# Reading a minibinder interface, edit by edit

The starting design is a 64-residue minibinder that lays its first and third helices against a largely helical surface of its target, a tetratricopeptide repeat protein from Enterobacteriaceae.

Starting design: QSLAEQMDILLPGFGWLYLLWDSGLYSVKELKRIAERKIKEEEDPHYIRGLKSMLKIIIADDNN

Target, possibly one domain of the full protein: CWTKGTRSVMLDTAVKDCTRAIELSEDTSGPLDSRAMVWFRLGRFEDALADLDAVLAAEPGQAASRFLRAVVLQQLRRDAEAASELKIARRITPSV

Folding the sequences together gives this model.
């Protein structure tokens, strides 16, 4: 359901595809993460955050989703919360 | 296949500066200078956006 909208309504189509994948999937973490990215590209940061919260509620250790959450929080100008998310992600996937 | 490499695919520039911040090798002042120089050299607006976004996080963490 992940798509790149270059100059059309492809982002609207991507949201619909991800929503359908969420409805059809037993494991919704992938489609939710993809929909959050589409919401982010649309500037729908609160919608993106809600999808990422759902991913992390099911999979608290999903470092990539926490990283994306930090990006979304920064766009909402919640920079300190974004920093906290990155520190949590670092603990899950520590550098050597 | 580091976390930062995965995120550089999704938001170029963000992951790159995150790695420098995470390394612990650079002060906030050094990271700011490095990021600002990279922004001047970069032509891709998506990369520049990522750099600015990560720099804002670094500065906010330092202030708190």
């Amino acid at each position: 359901c992940w798509t790149k909208g270059t100059r059309s309504v492809m982002l609207d189509t991507a949201v619909k595809d991800c929503t359908r994948a969420i409805e059809l999937s037993e494991d919704t973490s992938g489609p939710l993460d993809s929909r959050a990215m589409v919401w982010f590209r649309l500037g729908r940061f609160e919608d993106a955050l809600a999808d990422l919260d759902a991913v992390l509620a099911a999979e608290p250790g999903q470092a990539a989703s926490r990283f994306l959450r930090a990006v979304v929080l920064q766009q909402l100008r919640r920079d300190a919360e974004a920093a906290s998310e990155l520190k949590i992600a670092r603990r899950i996937t520590p550098s050597v | 296949q580091s976390l930062a490499e995965q995120m550089d695919i999704l938001l170029p520039g963000f992951g790159w500066l995150y790695l420098l911040w995470d390394s612990g090798l650079y002060s906030v002042k050094e990271l700011k200078r490095i990021a600002e120089r990279k922004i001047k050299e970069e032509e891709d607006p998506h990369y520049i956006r990522g750099l600015k976004s990560m720099l804002k996080i670094i500065i906010a963490d330092d202030n708190n």

All structures and binding effects described here are computed predictions, not measurements.

On binder helix 1, Met7, Leu11, Phe14, Tyr18 and Trp21 cover a hydrophobic patch formed by target Phe67, Val71 and Leu86, while binder Asp22 pairs with target Arg90. On helix 3, binder Arg49 and Ser53 hydrogen-bond to target Gln75 and Gln74, respectively, and binder Ile57 adds nonpolar contact. Each variant is made from and compared with the reference, meaning the best design so far.

## F14W

Problem: What happens when Phe14, on binder helix 1, grows into tryptophan?

Solution: The edit is predicted to be deleterious. Phe14 rests against target Phe67, Val71 and Leu86, whereas the variant cannot be placed reliably. The larger indole may not fit that space. Phe14 stays.

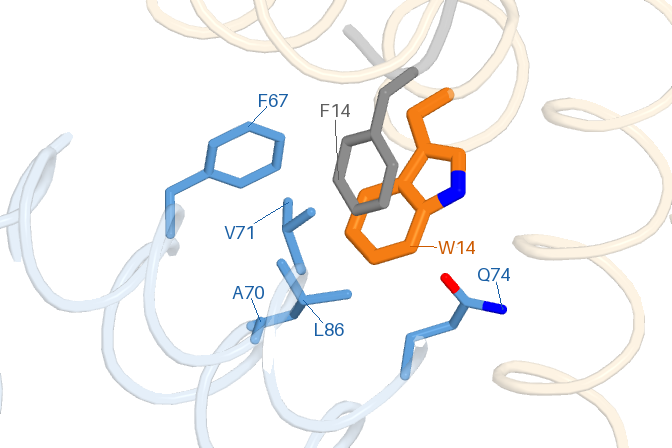
F14W, with the old side chain gray, the new one orange, and target Phe67, Val71, Leu86 and their neighbours blue. Only one of the repeated predictions is pictured each time, with dashes for its possible hydrogen bonds; a bond that most other predictions lack is treated as absent in the text.

## L10M

Problem: How does flexible methionine compare with branched leucine at position 10 of binder helix 1?

Solution: L10M is predicted to be neutral and is set aside. Met10 keeps leucine's contact with target Met37, reaches target Trp2 and makes a backbone hydrogen bond with target Arg41. Binder Asp22 also gains a bond to the backbone of target Ser95. Extra contacts need not improve predicted binding.

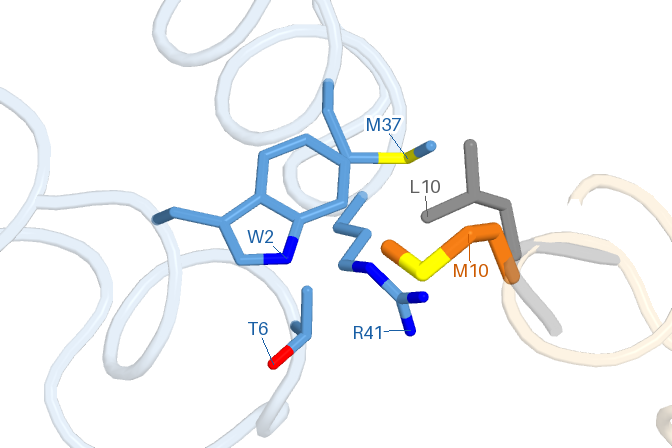
L10M beside target Trp2, Thr6, Met37 and Arg41.

## A60S+D61E

Problem: What follows from adding a hydroxyl at position 60 and lengthening the acid at 61, late in binder helix 3?

Solution: The variant underperforms in silico and is dropped. In the reference, binder Ala60 touches target Asp79, and binder Asp61 lies against target Ala83 while forming a salt bridge with Lys87. The variant has no dependable placement. Either edit could disturb this fit.

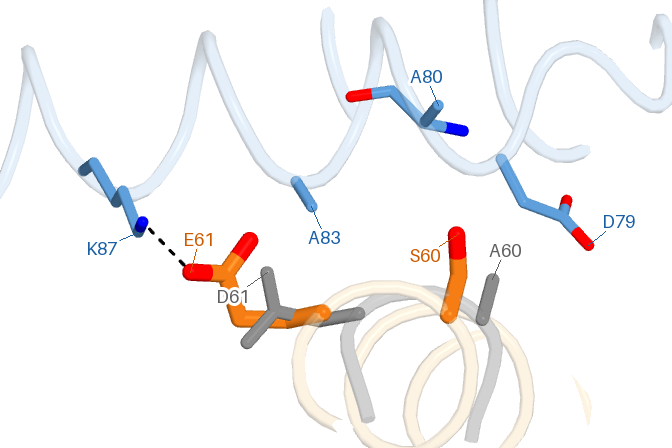
A60S+D61E with target Asp79, Ala80, Ala83 and Lys87.

## S53K

Problem: Suppose Ser53, on binder helix 3, becomes a long, positive lysine. How does the design respond?

Solution: S53K is predicted to be strongly deleterious, so serine remains. Ser53 sits against target Gln74 and hydrogen-bonds to it; with lysine, no convincing complex emerges. The spacing here probably suits a short polar group.

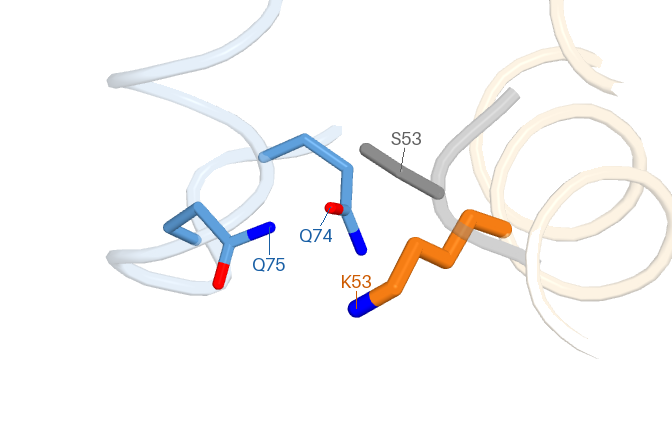
S53K next to target Gln74 and Gln75.

## F14Y+W21D

Problem: What if binder helix 1 gains a hydroxyl on Phe14 and trades Trp21 for aspartate?

Solution: Together the edits underperform in silico, and neither is kept. Both original rings contact target Leu86, and binder Trp21 also meets target Lys87. The variant's position is uncertain. Burying a hydroxyl or replacing a broad ring with a charge could each be costly, but their effects cannot be separated.

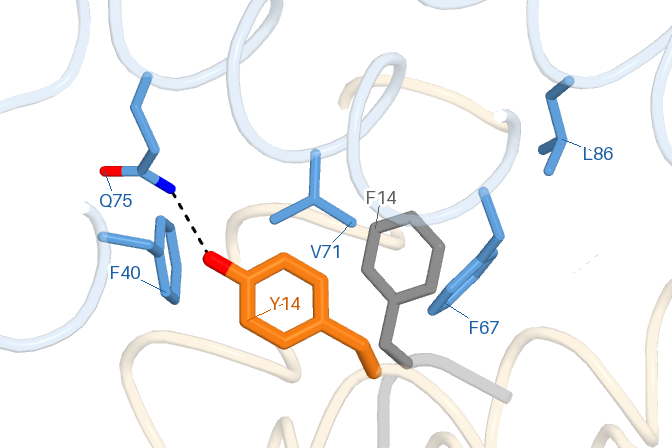
F14Y among target Phe40, Phe67, Val71, Gln75 and Leu86.

## L25K+K56R

Problem: How does the binder fare with lysine replacing loop residue Leu25 and arginine replacing Lys56 on helix 3?

Solution: The pair is predicted to be neutral, leaving the reference unchanged. Position 25 has no persistent target contact in either form, and both side chains at 56 only graze target Gln74 and Asp79. These peripheral locations plausibly explain the tolerance.

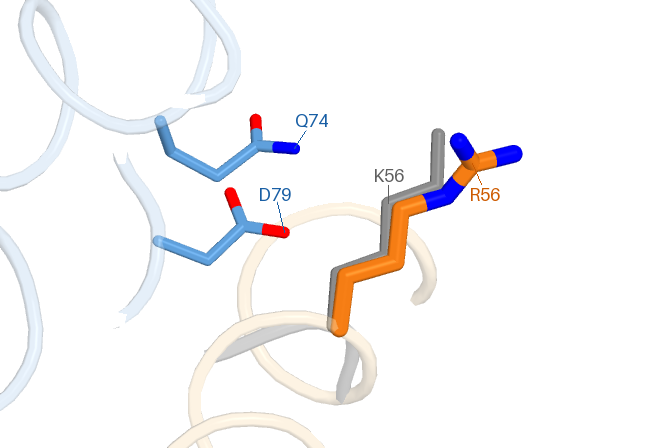
K56R near target Gln74 and Asp79.

## L19K

Problem: What is the effect of swapping hydrophobic Leu19 for charged lysine on binder helix 1?

Solution: This variant outperforms the reference in silico and replaces it. Neither side chain holds a contact with the target, but other contacts change. Binder Gln1 gains target Trp2, binder Leu3 leaves target Ala63 for Asp33 and Met37, and binder Phe14 loses target Phe67. Lysine may suit a position facing solvent, although the contacts do not clearly explain the gain.

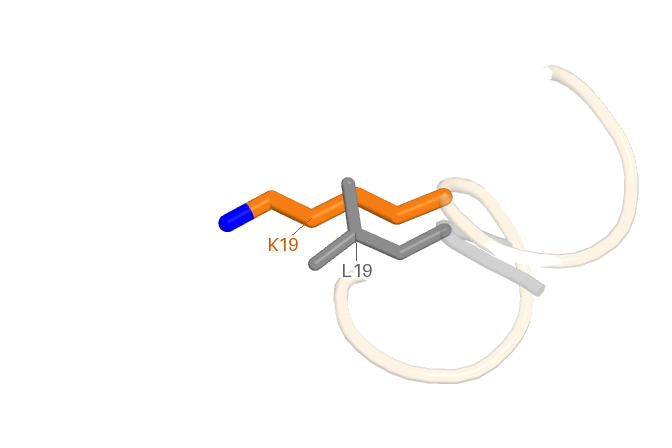
L19K, with no target residue close enough to draw.

## R49I

Problem: With Lys19 in place, what does nonpolar isoleucine do in place of Arg49 on binder helix 3?

Solution: R49I is predicted to be deleterious, and arginine is retained. In this reference Arg49 leans on target Phe40. Ile49 finds no lasting partner, and binder Gln1 loses target Trp2. Isoleucine is probably too short to span the gap.

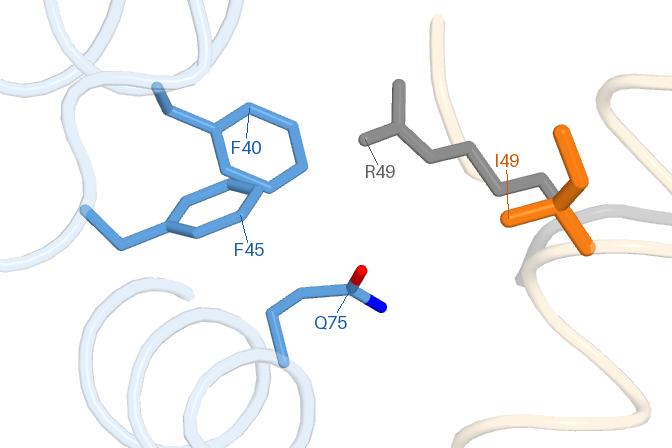
R49I with target Phe40, Phe45 and Gln75.

## D44N

Problem: Does it matter if binder loop residue Asp44 becomes asparagine, similar in shape but uncharged?

Solution: The edit is neutral in silico and is not adopted. Neither residue engages the target consistently, so this charge appears to matter little.

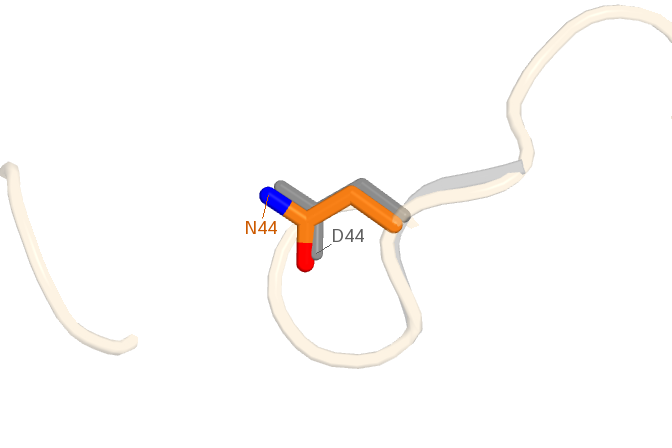
D44N, with no target residue within drawing range.

## M7N+L10M

Problem: What results when binder helix 1 takes polar asparagine at position 7 together with methionine at 10?

Solution: The combination is predicted to be beneficial and becomes the reference. The binder shifts on the target. Met7 previously lay against target Met37, Phe67 and Leu68; Asn7 instead nestles against target Phe40 and Arg41, hydrogen-bonding to their backbone. Binder position 10 moves from target Met37 and Arg41 to Phe40 and Gln75.

Nearby, binder Ala4 meets target Ser8 and forms a backbone-to-backbone hydrogen bond with target Arg41. Binder Leu3 exchanges target Asp33 and Met37 for Leu42, and binder Gln1 releases target Trp2. An amide can satisfy exposed backbone groups, so Asn7 may anchor the new arrangement. However, L10M alone was tested only on an earlier reference, so the gain belongs to the pair.

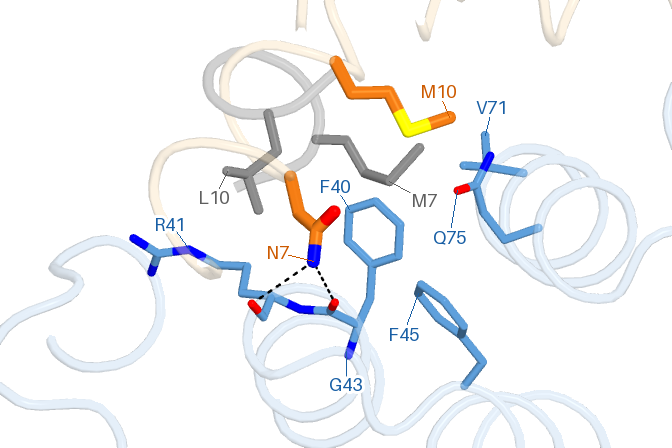
M7N+L10M, with the old binder laid onto the new pose, near target Phe40, Arg41, Val71 and Gln75.

## I57V

Problem: Valine is one carbon smaller than isoleucine. How does that exchange play out at position 57 of binder helix 3?

Solution: The variant underperforms by a wide margin in silico. Ile57 fits among target Gln74, Ala82, Ala83 and Leu86, while the valine version yields no trustworthy arrangement. The extra carbon likely fills space that helps seat the helix. Ile57 stays.

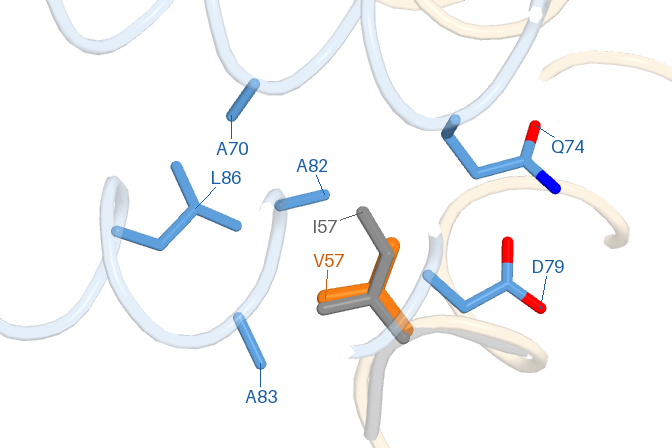
I57V, with the variant laid onto the earlier design's pose, among target Gln74, Ala82, Ala83 and Leu86.

## N7G

Problem: What happens when glycine removes the side chain at binder position 7?

Solution: N7G is predicted to be deleterious and is discarded. The hydrogen bonds from Asn7 to target Phe40 and Arg41 disappear, and Gly7 merely brushes target Phe67. Binder Ala4 loses target Ser8 and Arg41, while binder Leu3 moves from target Leu42 to Ala63, Phe67 and Ala89. This suggests that the amide positions the start of the helix, which glycine may also loosen.

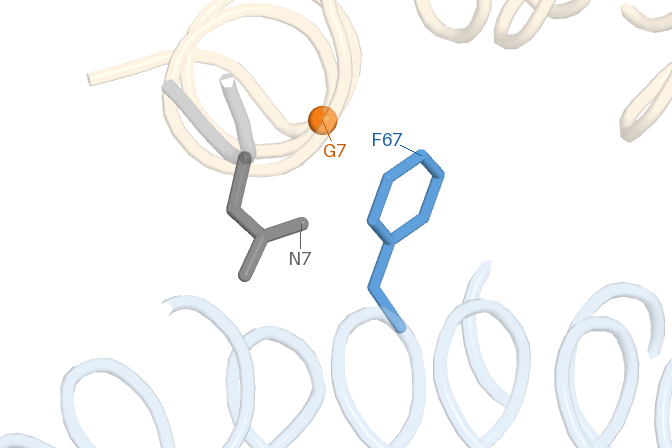
N7G, with the old binder laid onto the new pose, beside target Phe67.

## N7W

Problem: And how does a large aromatic tryptophan behave at the same position?

Solution: It is predicted to be strongly deleterious, so Asn7 remains. The binder shifts, Trp7 settles against target Met37, Ala64 and Phe67, and asparagine's hydrogen bonds are lost. Binder Leu3 and Ala4 also give up target Leu42, Ser8 and Arg41. Since both glycine and tryptophan underperform, the likely requirement is a well-placed polar group, which hydrophobic bulk does not replace.

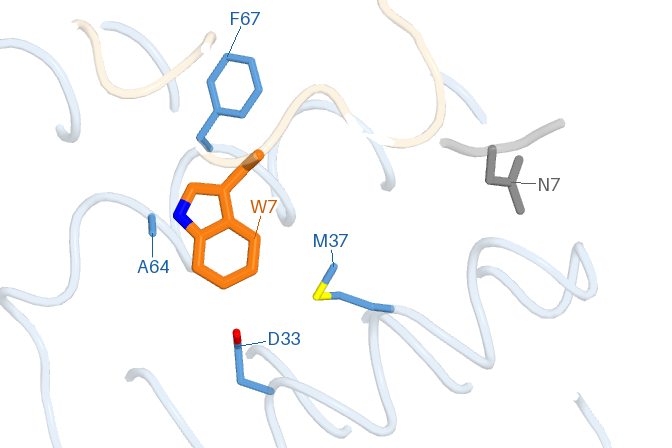
N7W, with the old binder laid onto the new pose, near target Asp33, Met37, Ala64 and Phe67.

## D8Y+M54V

Problem: What comes of replacing Asp8 with tyrosine on binder helix 1 and Met54 with valine on helix 3?

Solution: This variant greatly underperforms in silico, and the reference stands. Binder Asp8 forms a salt bridge with target Arg41, and binder Met54 touches target Leu86. After the edits, the binding mode is unresolved. Tyrosine lacks the charge and valine the reach, so either or both could be responsible.

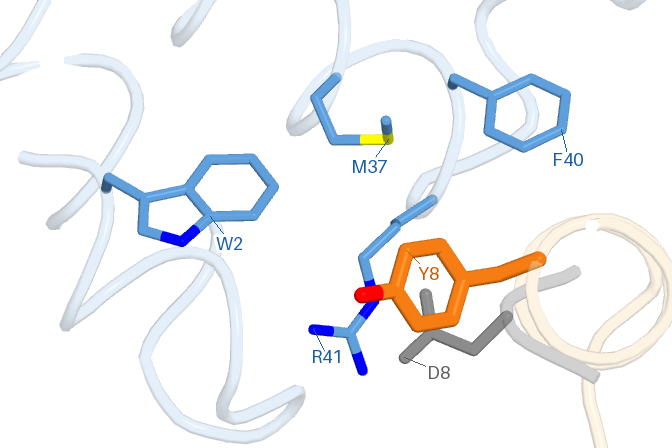
D8Y with target Trp2, Met37, Phe40 and Arg41.

## L3Q

Problem: How does polar glutamine compare with Leu3 near the binder's amino terminus?

Solution: L3Q is predicted to be neutral and is not carried forward. Leu3 rests on target Leu42, whereas Gln3 only skims target Arg41, Leu42 and Gly43. That hydrophobic contact therefore seems dispensable.

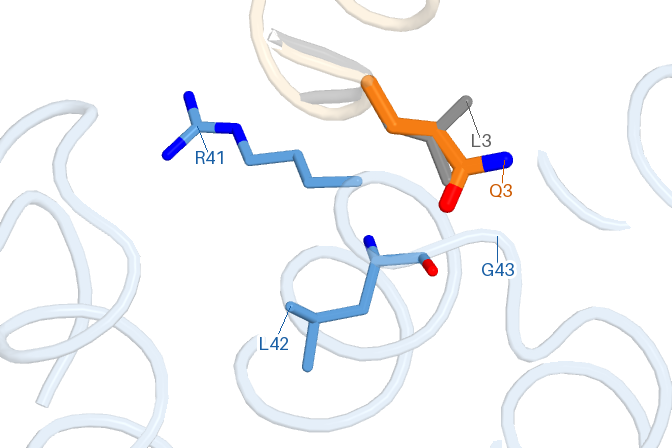
L3Q beside target Arg41, Leu42 and Gly43.

## E43K

Problem: What does reversing the charge of binder loop residue Glu43 do?

Solution: The lysine variant outperforms the reference in silico and takes its place. Neither residue makes a sustained target contact, though binder Met10 now reaches target Val71. Altered overall charge or loop behaviour might contribute, but the contacts leave the cause open.

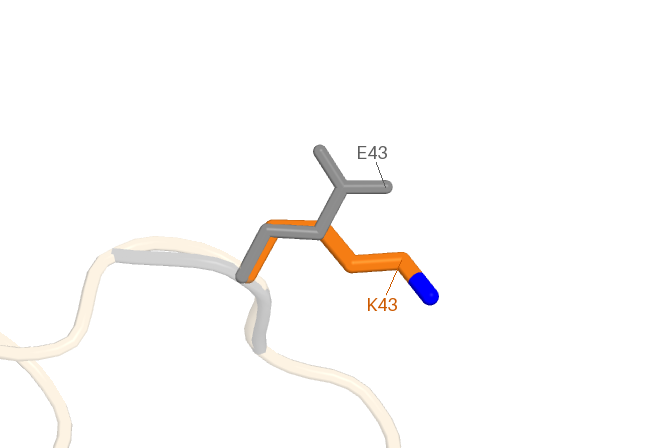
E43K, with no target residue near enough to show.

## The design with M7N+L10M+L19K+E43K

The best design overall carries these four edits and far outperforms the starting design in silico, with a confidently predicted interface.

Final design: QSLAEQNDIMLPGFGWLYKLWDSGLYSVKELKRIAERKIKEEKDPHYIRGLKSMLKIIIADDNN

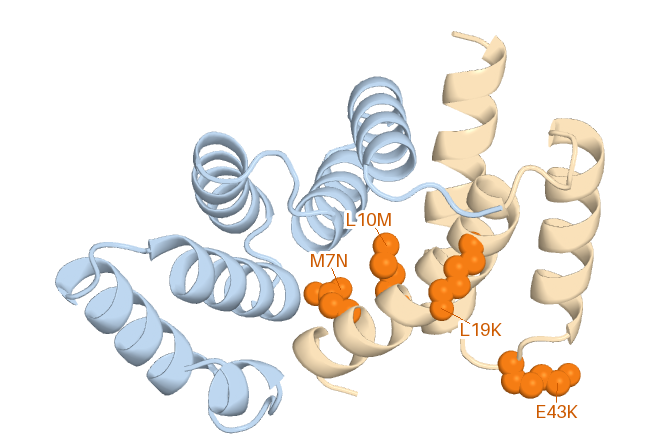
The whole final complex, with the target pale blue, the binder pale orange and the side chains that differ from the start as orange spheres.

## What this target wants from a binder

The predictions favor a closely fitted hydrophobic centre. Binder Met10, Leu11, Phe14, Tyr18, Trp21 and Met54 cover the surface around target Phe67, Val71 and Leu86, while binder Ile57 fills the space by target Ala82 and Ala83. Phenylalanine is preferred to tryptophan at 14, and isoleucine strongly to valine at 57.

Around that centre, they favor polar groups of suitable length: binder Asn7 for the backbone of target Phe40 and Arg41, small Ser53 for target Gln74 and Gln75, and long Arg49 for target Gln75. Binder acids Asp8, Asp22 and Asp61 pair with target Arg41, Arg90 and Lys87, respectively, although no variant isolates those salt bridges. Away from the interface, lysine is favored at binder positions 19 and 43, for uncertain reasons.

The predictions argue against glycine or tryptophan at 7, isoleucine at 49 and lysine at 53. They also disfavor A60S+D61E, F14Y+W21D and D8Y+M54V as pairs. Where the binder meets this target closely, even a conservative edit can carry a large predicted cost.